# Editing a nanobody against a fungal ABM domain protein

The target was an ABM domain-containing protein from Hymenochaetales, an order of fungi. The site was a helical surface together with the loop and strand that follow it, and the binder was a 116-residue nanobody. Structures and outcomes alike came from computation, and none was measured in the lab.

Target sequence: MASTPDAFSNKVILVAQVSAKPGKGDDLQRYLTAIHKFSNSDGEPGCLTFRTSRSGDKFVVFEEYADKAAVAKHFEGEQFKAFVAAAPEIAEGGPTLAYYEEFTSA

Starting nanobody: QVQLQESGGGLVQAGGSLRLSCAASGNIRRIFFIGWYRQAPGKEREFVAGILGEYTFYADSVKGRFTISRDNAKNTVYLQMNSLKPEDTAVYYCAAMGADTPGTYWGQGTQVTVSS

In silico complex, binder last:
Amino acid sequence: MASTPDAFSNKVILVAQVSAKPGKGDDLQRYLTAIHKFSNSDGEPGCLTFRTSRSGDKFVVFEEYADKAAVAKHFEGEQFKAFVAAAPEIAEGGPTLAYYEEFTSA
Amino acid sequence: QVQLQESGGGLVQAGGSLRLSCAASGNIRRIFFIGWYRQAPGKEREFVAGILGEYTFYADSVKGRFTISRDNAKNTVYLQMNSLKPEDTAVYYCAAMGADTPGTYWGQGTQVTVSS
């Protein structure tokens, strides 16, 4: 898997994984929910997919962006910045970010 | 274990500048996020500035005055603080979150005092 999408020329798939600190799962979910709402809105048209999931204190987010510029734009979002600002207090460690290029039958 | 050591704090007149350093050492494989937080007496700790990969982030109260940067060869993050105000007076803490090493890490803090 790639650690950045720099070599990608088309759509970018990003799989993010993060764990909450004990007792902070609902707090982490609240921040991810805010990002989910914005990224699925007209405010972030370059975000094509943003799917959040949770198992206990573990979270996985499946993301799809039109291109690497759209990924950069996502990381400039105010809701993402709010998550980053809070993360040392609520997350067990930084999200693992893994980048993939989509492949299709066509 | 990851260890963080802040330096560069001190007393400065309003309008002045300081540069803080945060050196990371220990059992570091890869840092996902590293940033600065501050806490004034009687207030909650608040975010100041941070770096996630190639992206930089700033609290609204410091945008345009503070600049965060990183020297990857030295595992050190800098906070250049310009146009300082008395309201910037606080203990400044460095925090890091590891990508491959679970947990979050805090330094012991460095005092910044801005006199009017």
């Amino acid at each position: 898997m790639a650690s950045t999408p720099d070599a990608f020329s088309n759509k970018v798939i990003l799989v993010a994984q993060v764990s909450a600190k004990p007792g902070k799962g609902d707090d982490l979910q609240r921040y991810l929910t805010a990002i989910h709402k914005f990224s699925n809105s007209d405010g972030e048209p370059g975000c094509l997919t943003f799917r959040t999931s949770r198992s206990g204190d573990k979270f996985v987010v499946f993301e799809e962006y039109a291109d690497k510029a759209a990924v950069a734009k996502h990381f400039e979002g105010e809701q993402f910045k709010a998550f980053v600002a809070a993360a040392p207090e609520i997350a067990e460690g930084g999200p693992t970010l893994a980048y993939y290029e989509e492949f299709t039958s066509a | 274990q990851v260890q963080l050591q802040e330096s560069g704090g001190g007393l400065v007149q309003a309008g002045g500048s300081l540069r803080l350093s945060c050196a990371a050492s220990g059992n570091i494989r890869r840092i996902f996020f590293i940033g600065w937080y501050r806490q004034a007496p009687g207030k909650e700790r608040e975010f100041v500035a941070g770096i996630l990969g190639e992206y930089t982030f700033y609290a609204d109260s410091v945008k345009g005055r503070f600049t965060i940067s990183r020297d990857n060869a030295k595992n050190t993050v800098y906070l250049q603080m310009n146009s300082l105000k008395p309201e910037d007076t606080a203990v400044y803490y460095c925090a890091a979150m590891g990508a491959d090493t679970p947990g979050t890490y805090w330094g012991q803090g460095t005092q910044v005092t801005v006199s009017s």

Residues are numbered sequentially along each chain, without an antibody numbering scheme, and every edit was to the nanobody.

In the starting model, the nanobody's CDR2 residues L52, Y55 and F57 lay along the target's helical surface from A72 to V84. Its F33, Y37, M97, T104 and W106 gathered around the target's P88. CDR3 made backbone hydrogen bonds to the target's loop at E92 and G94, while F32 of CDR1 reached the point where that loop becomes a strand.

Round 1. The edit was F32L, in CDR1, where the phenylalanine had rested on the target's G94, P95 and L97. The variant's predicted affinity rose above that of the starting design. Leucine touched the target's G94 and T96, while the nanobody's L52 gained contact with target P95 and its F57 with target F75. The smaller side chain may have let its neighbors settle closer. F32L was carried forward.

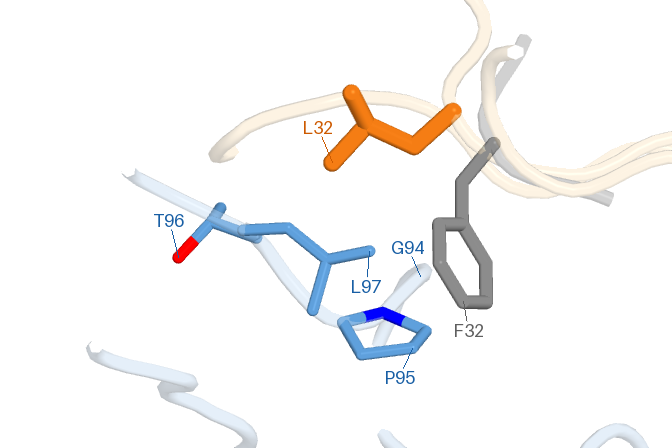
F32L beside the target's G94, P95, T96 and L97, with the old side chain in gray, the new one in orange and target residues in blue. Each close-up shows one of several predicted models, with close polar atoms joined by dashes; only those that persist from model to model count as bonds in the text.

Round 2. P102D replaced a CDR3 proline that had leaned on the target's E92. The computed verdict on binding was favorable. The aspartate made no lasting contact with the target, and the nanobody's G103 lost its backbone hydrogen bond to E92. However, its K63 no longer sat close to the target's like-charged K81. Relief of that repulsion, or a more flexible loop, could account for the gain. P102D joined F32L in the best design so far.

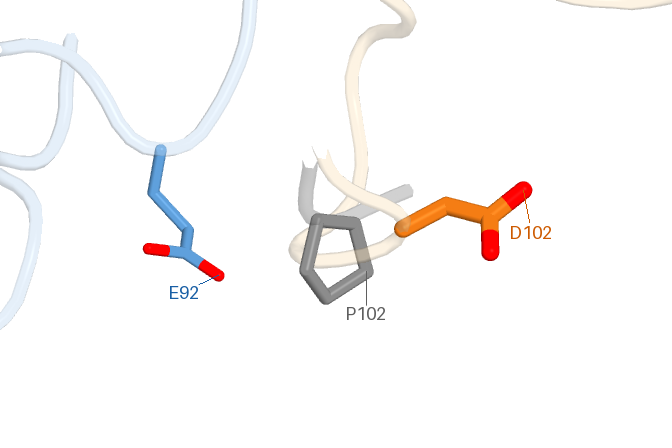
P102D, shown with the target's E92.

Round 3. The edits were L52F+E54I+G103P. In CDR2, L52 had touched the target's F80, P95 and L97, and E54 had touched target T4 near the like-charged D6. In CDR3, G103 had grazed target E92. Given these edits, the nanobody was expected to bind far worse. F52 kept the leucine's partners, I54 and P103 held no stable contact, and the nanobody's K63 returned to the vicinity of target K81. Proline may have strained CDR3, but the three effects could not be separated.

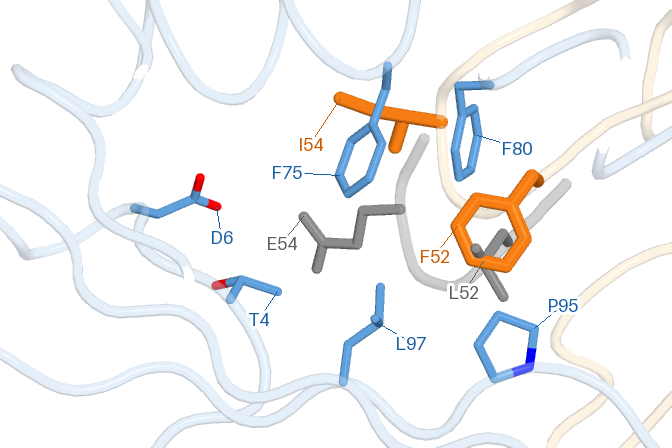
L52F and E54I, with the target's T4, D6, F75, F80, P95 and L97.

Round 4. L52Y changed only the leucine that lay against the target's F80, P95 and L97. Modelled binding trailed that of the best design so far. Tyrosine hydrogen-bonded to the backbone of target P95 and still touched P95 and L97, but gave up F80. With these neighbors and in this pose, the new bond apparently did not repay the lost hydrophobic contact.

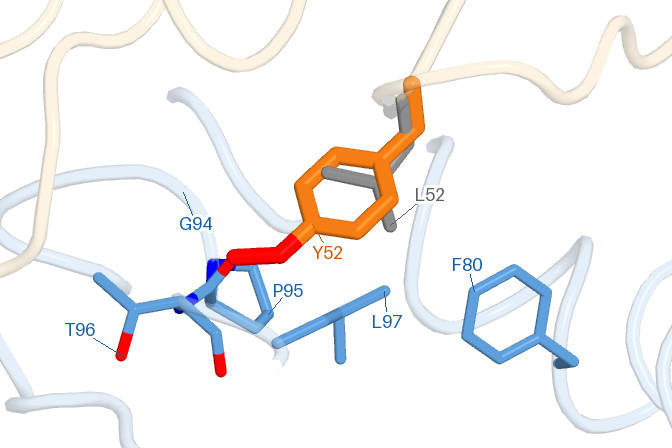
L52Y among the target's F80, G94, P95, T96 and L97.

Round 5. Y55L+M97G+D100H altered CDR2 and CDR3. Y55 had covered the target's V71, A72 and F75, M97 had spanned its A87, P88, A91, G93 and G94, and D100 had brushed its E92 and G93. For predicted binding, the combination was very harmful. The variant could not be placed reliably on the target, so its contacts were unknown. Removing the methionine side chain plausibly left a hole in the interface, though the other edits may have contributed.

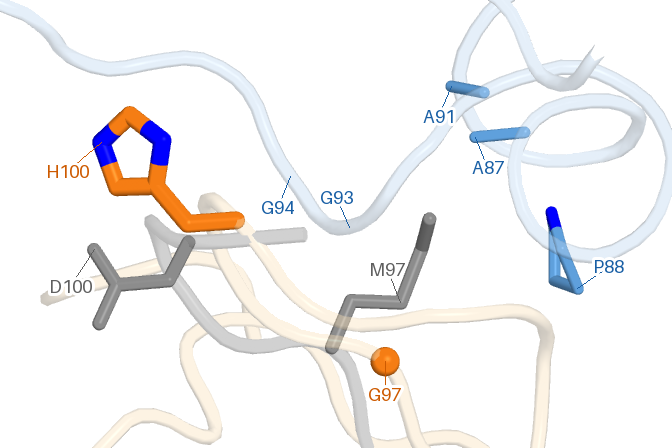
M97G and D100H, with the target's A87, P88, A91, G93 and G94.

Round 6. T101D replaced a CDR3 threonine that had touched the target's E92. Predicted affinity stayed about level with the best design so far. The aspartate had no persistent partner on the target, which suggested that the threonine's contact had been worth little. The edit was not kept.

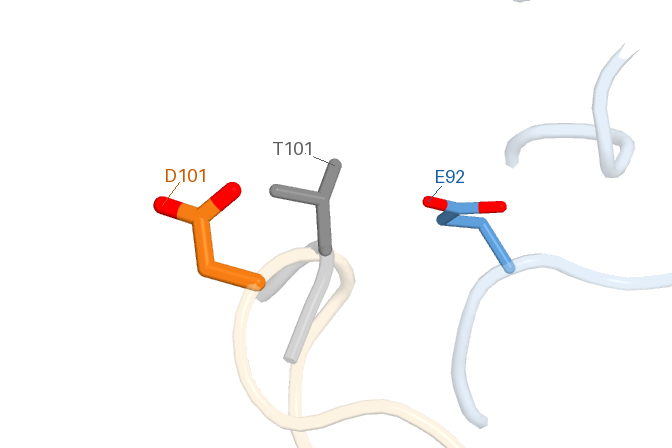
T101D, shown with the target's E92.

Round 7. The edits were L32H+L52Y+E54K. L32 had touched the target's G94 and T96, L52 its F80, P95 and L97, and E54 its T4, close to D6. The modelled verdict on binding was unfavorable. K54 formed a salt bridge with target D6, and the nanobody's D100 gained backbone hydrogen bonds to target G93 and G94. But H32 only skimmed the target's P95 and T96, Y52 again traded F80 for a bond to P95, and the nanobody's K63 approached target K81. The added polar contacts seemingly could not offset poorer packing.

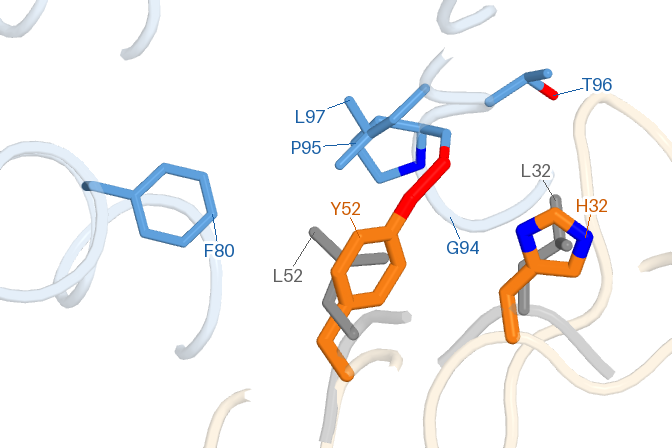
L52Y and L32H, with the target's F80, G94, P95, T96 and L97.

Round 8. Y55G+F57L+Y58S replaced three aromatic residues in CDR2. Y55 had lain on the target's V71, A72 and F75, F57 had met its F75 and F80, and the backbone of Y58 had hydrogen-bonded to its K81. With these edits, the nanobody was predicted to bind worse. G55 lost hold of the target, L57 touched target F80 and V84, and S58 kept the backbone bond. The nanobody's K63 again neared target K81. Uncovering the target's F75 was a plausible cost, though no single edit could be blamed.

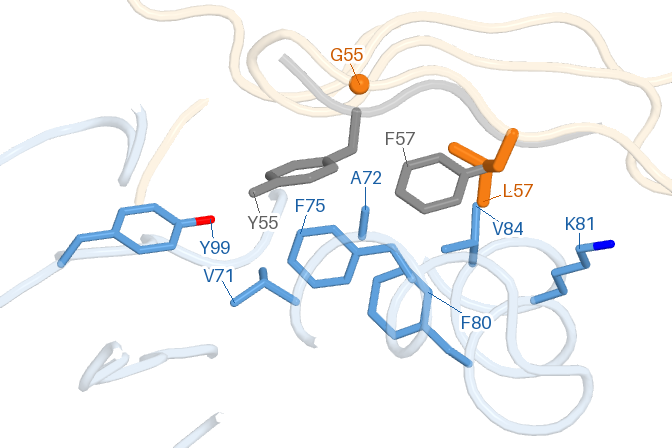
F57L and Y55G, with the target's V71, A72, F75, F80, K81, V84 and Y99.

Round 9. T104L replaced a CDR3 threonine that had both rested on the target's P88 and hydrogen-bonded to its backbone. Computed binding fell far behind that of the best design so far, and no trustworthy pose emerged. Leucine is larger and has no hydroxyl, so it probably removed the hydrogen bond and crowded the tight cluster around P88.

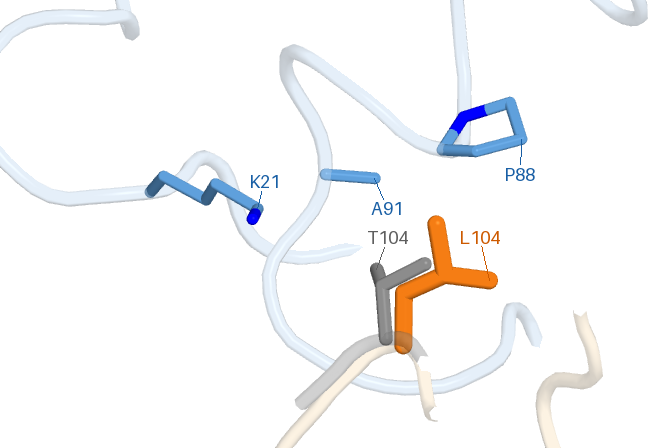
T104L near the target's K21, P88 and A91.

Round 10. Y55E changed the CDR2 tyrosine that covered the target's V71, A72 and F75. For binding, the edit was predicted to be harmful. Glutamate retained only the contact with target F75, and the nanobody's F57 lost its own contact with that residue. A charged side chain was likely a poor match for this nonpolar patch.

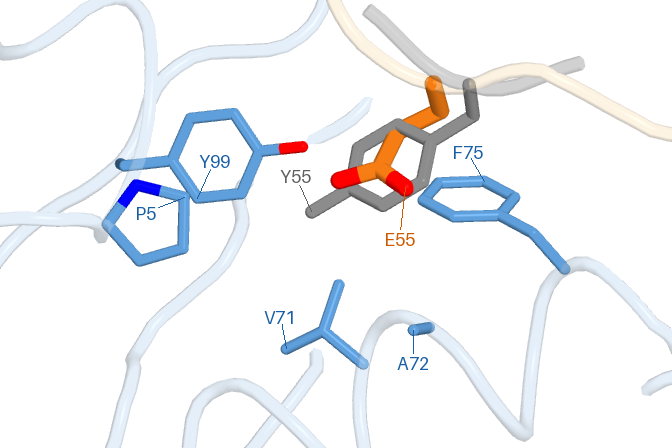
Y55E, with the target's P5, V71, A72, F75 and Y99.

Round 11. T101F put a ring in place of the threonine that touched the target's E92. Predicted affinity sank below that of the best design so far. The phenylalanine made only glancing contact with E92. Since aspartate had been tolerated here, the trouble may have been a bulky hydrophobic group with nothing suitable to bury against.

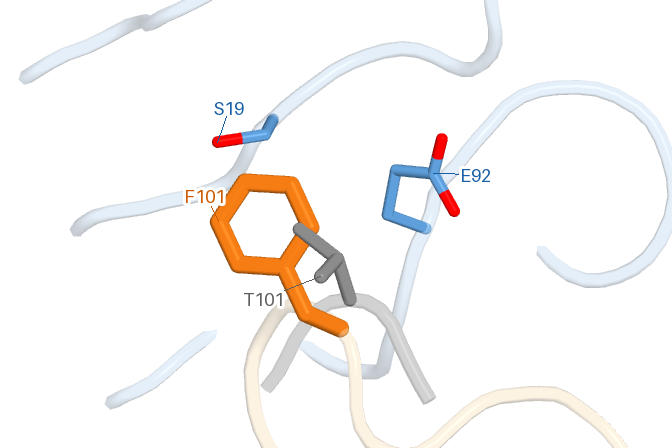
T101F near the target's S19 and E92.

Round 12. G98V added a side chain to the CDR3 glycine whose backbone hydrogen-bonded to that of the target's G94. The computed verdict on binding was strongly unfavorable. The bond survived, although the nanobody's L52 lost contact with target P95. That small change hardly explained so large a drop. Glycine may have allowed a backbone shape or a close approach that bigger residues disfavor.

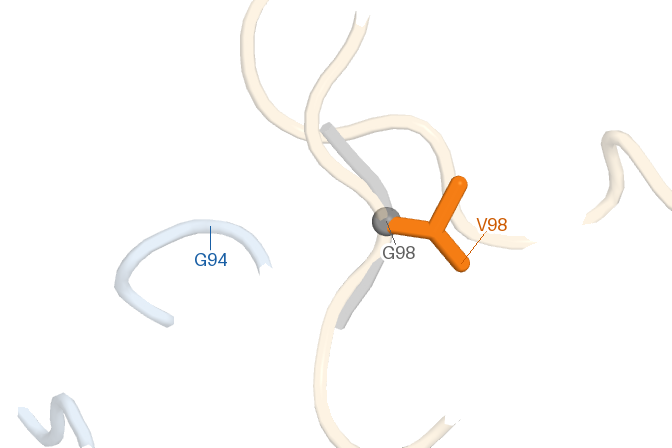
G98V beside the target's G94.

Round 13. The edits were F57K+Y58R+T101I. F57 had touched the target's F75 and F80, the backbone of Y58 had bonded to its K81, and T101 had touched its E92. Given this set, the nanobody was expected to bind far worse, and the model found no convincing way to seat it. Losing a ring and adding two positive charges near the target's K81 were likely liabilities, but the edits were not tested separately.

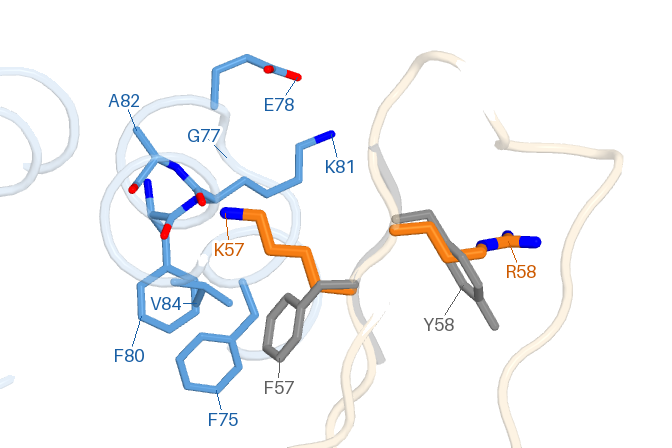
F57K and Y58R laid onto the earlier design's pose, with the target's F75, G77, E78, F80, K81, A82 and V84.

Round 14. L32F+L52Y+M97L changed one residue in each CDR. L32 had touched the target's G94 and T96, L52 its F80, P95 and L97, and M97 its A87, P88, A91, G93 and G94. Predicted binding far surpassed that of the best design so far. The pose shifted: the restored F32 now met the target's F80, G94 and P95, while Y52 lay on its F80 and K81 and hydrogen-bonded to the backbone of its F75. The nanobody's L97 kept the methionine's partners except A91.

Elsewhere, the nanobody's Y55 gained a hydrogen bond to the backbone of target A72 and a contact with E76, and its F33 reached target P88. Its Y37 and F47 let go of target V84, and its E54 of target T4. L52Y alone had lowered predicted binding, so the gain probably depended on the new neighbors and pose, with no one edit earning the credit. All three were carried forward.

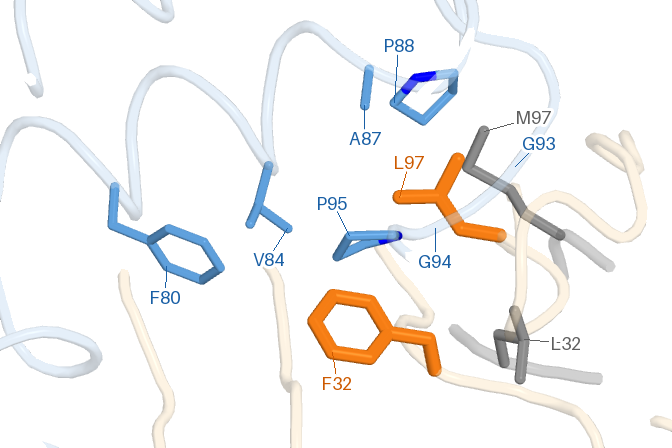
M97L and L32F, with the target's F80, V84, A87, P88, G93, G94 and P95.

Round 15. G98F+A99L+D100G rewrote a stretch of CDR3. G98 and D100 had paired backbones with the target's G94 and P95, respectively, and A99 had brushed G94. For modelled binding, the set was harmful. F98 and G100 both made backbone bonds to G94, and L99 grazed G94 and P95. The nanobody's T104 and W106 gained hydrogen bonds to the target's backbone at E92 and P88, but its T101 lost one to G94 and its F57 left target V84. The contacts gave no clear explanation, though the result fitted a preference for glycine at position 98.

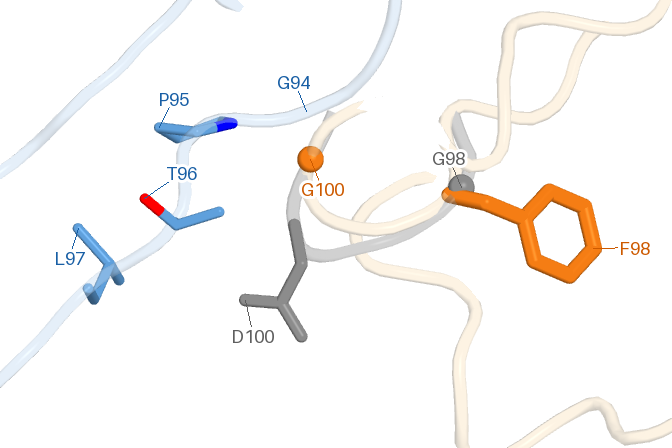
D100G and G98F, with the target's G94, P95, T96 and L97.

Round 16. Y55N replaced the tyrosine that now touched the target's F75 and E76 and hydrogen-bonded to the backbone of its A72. Predicted affinity remained roughly level with the best design so far. Asparagine touched F75 and E76 only lightly, and the nanobody's F33 lost contact with target P88. The ring seemed dispensable in this pose, perhaps because Y52 now engaged the same helix. The tyrosine stayed.

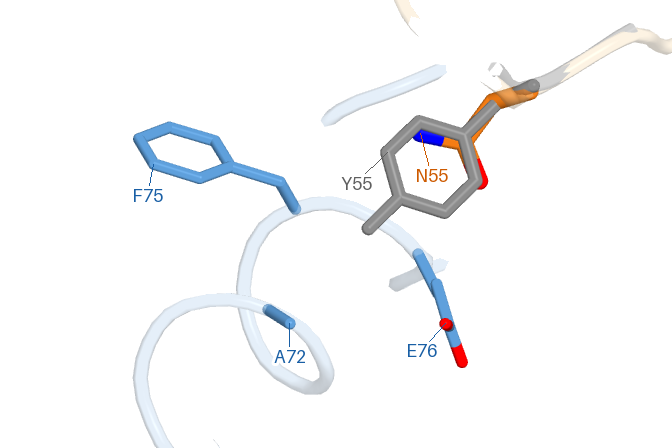
Y55N near the target's A72, F75 and E76.

Round 17. T101D was tried in the shifted pose, where the threonine touched the target's V18 and paired backbones with its G94. The computed verdict on binding was neutral. Aspartate kept both contacts, added the target's S19 and E92, and hydrogen-bonded to the side chain and backbone of S19. The nanobody's D100 switched its backbone bond from target P95 to G94. The cost of placing a charge near E92 may have cancelled the new bonds, and the edit was not kept.

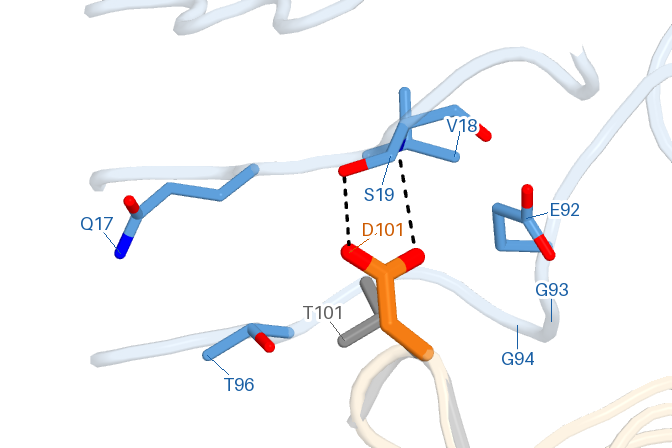
T101D among the target's Q17, V18, S19, E92, G93, G94 and T96.

The best design overall came from round 14. Because position 32 had returned to phenylalanine, it differed from the start only by L52Y+M97L+P102D. It was predicted to bind far better than the starting nanobody, and its interface was modelled with confidence.

Final nanobody: QVQLQESGGGLVQAGGSLRLSCAASGNIRRIFFIGWYRQAPGKEREFVAGIYGEYTFYADSVKGRFTISRDNAKNTVYLQMNSLKPEDTAVYYCAALGADTDGTYWGQGTQVTVSS

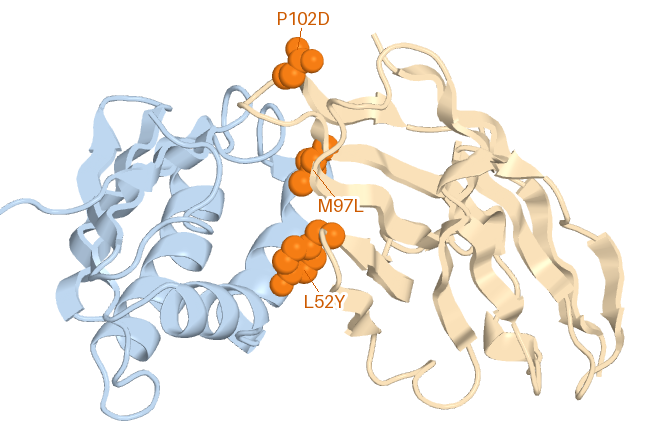
The final complex, with the target in pale blue, the nanobody in pale orange and the side chains that differ from the start as orange spheres.

## What this target wants from a binder

The predictions favored a close, largely hydrophobic fit around the target's P88, supplied by the nanobody's F33, Y37, A95, L97, T104 and W106. Position 97 suited an aliphatic side chain, and position 104 preferred small, hydroxyl-bearing threonine to leucine. At the edge of this cluster, the nanobody's R45 formed a salt bridge with target E89.

On the target's helical surface, the predictions favored aromatic residues, with F32 and Y52 sharing target F80 and F57 covering target K81, V84 and A85. Tyrosine at position 52 paid off only alongside F32 and L97, so those three are best treated as a set. Position 55 accepted tyrosine or neutral asparagine in the final pose, whereas glutamate was disfavored in the earlier one.

The target's loop from E92 to P95 was held largely through backbone hydrogen bonds, from the nanobody's G98, D100, T101 and G103. Here the predictions favored glycine at position 98, a small polar residue at 101 and aspartate over proline at 102. They argued against bulky hydrophobic replacements at 98, 101 and 104 and, less directly, against positive charge near the target's K81. Extra hydrogen bonds or a new salt bridge were not enough to ensure better predicted binding.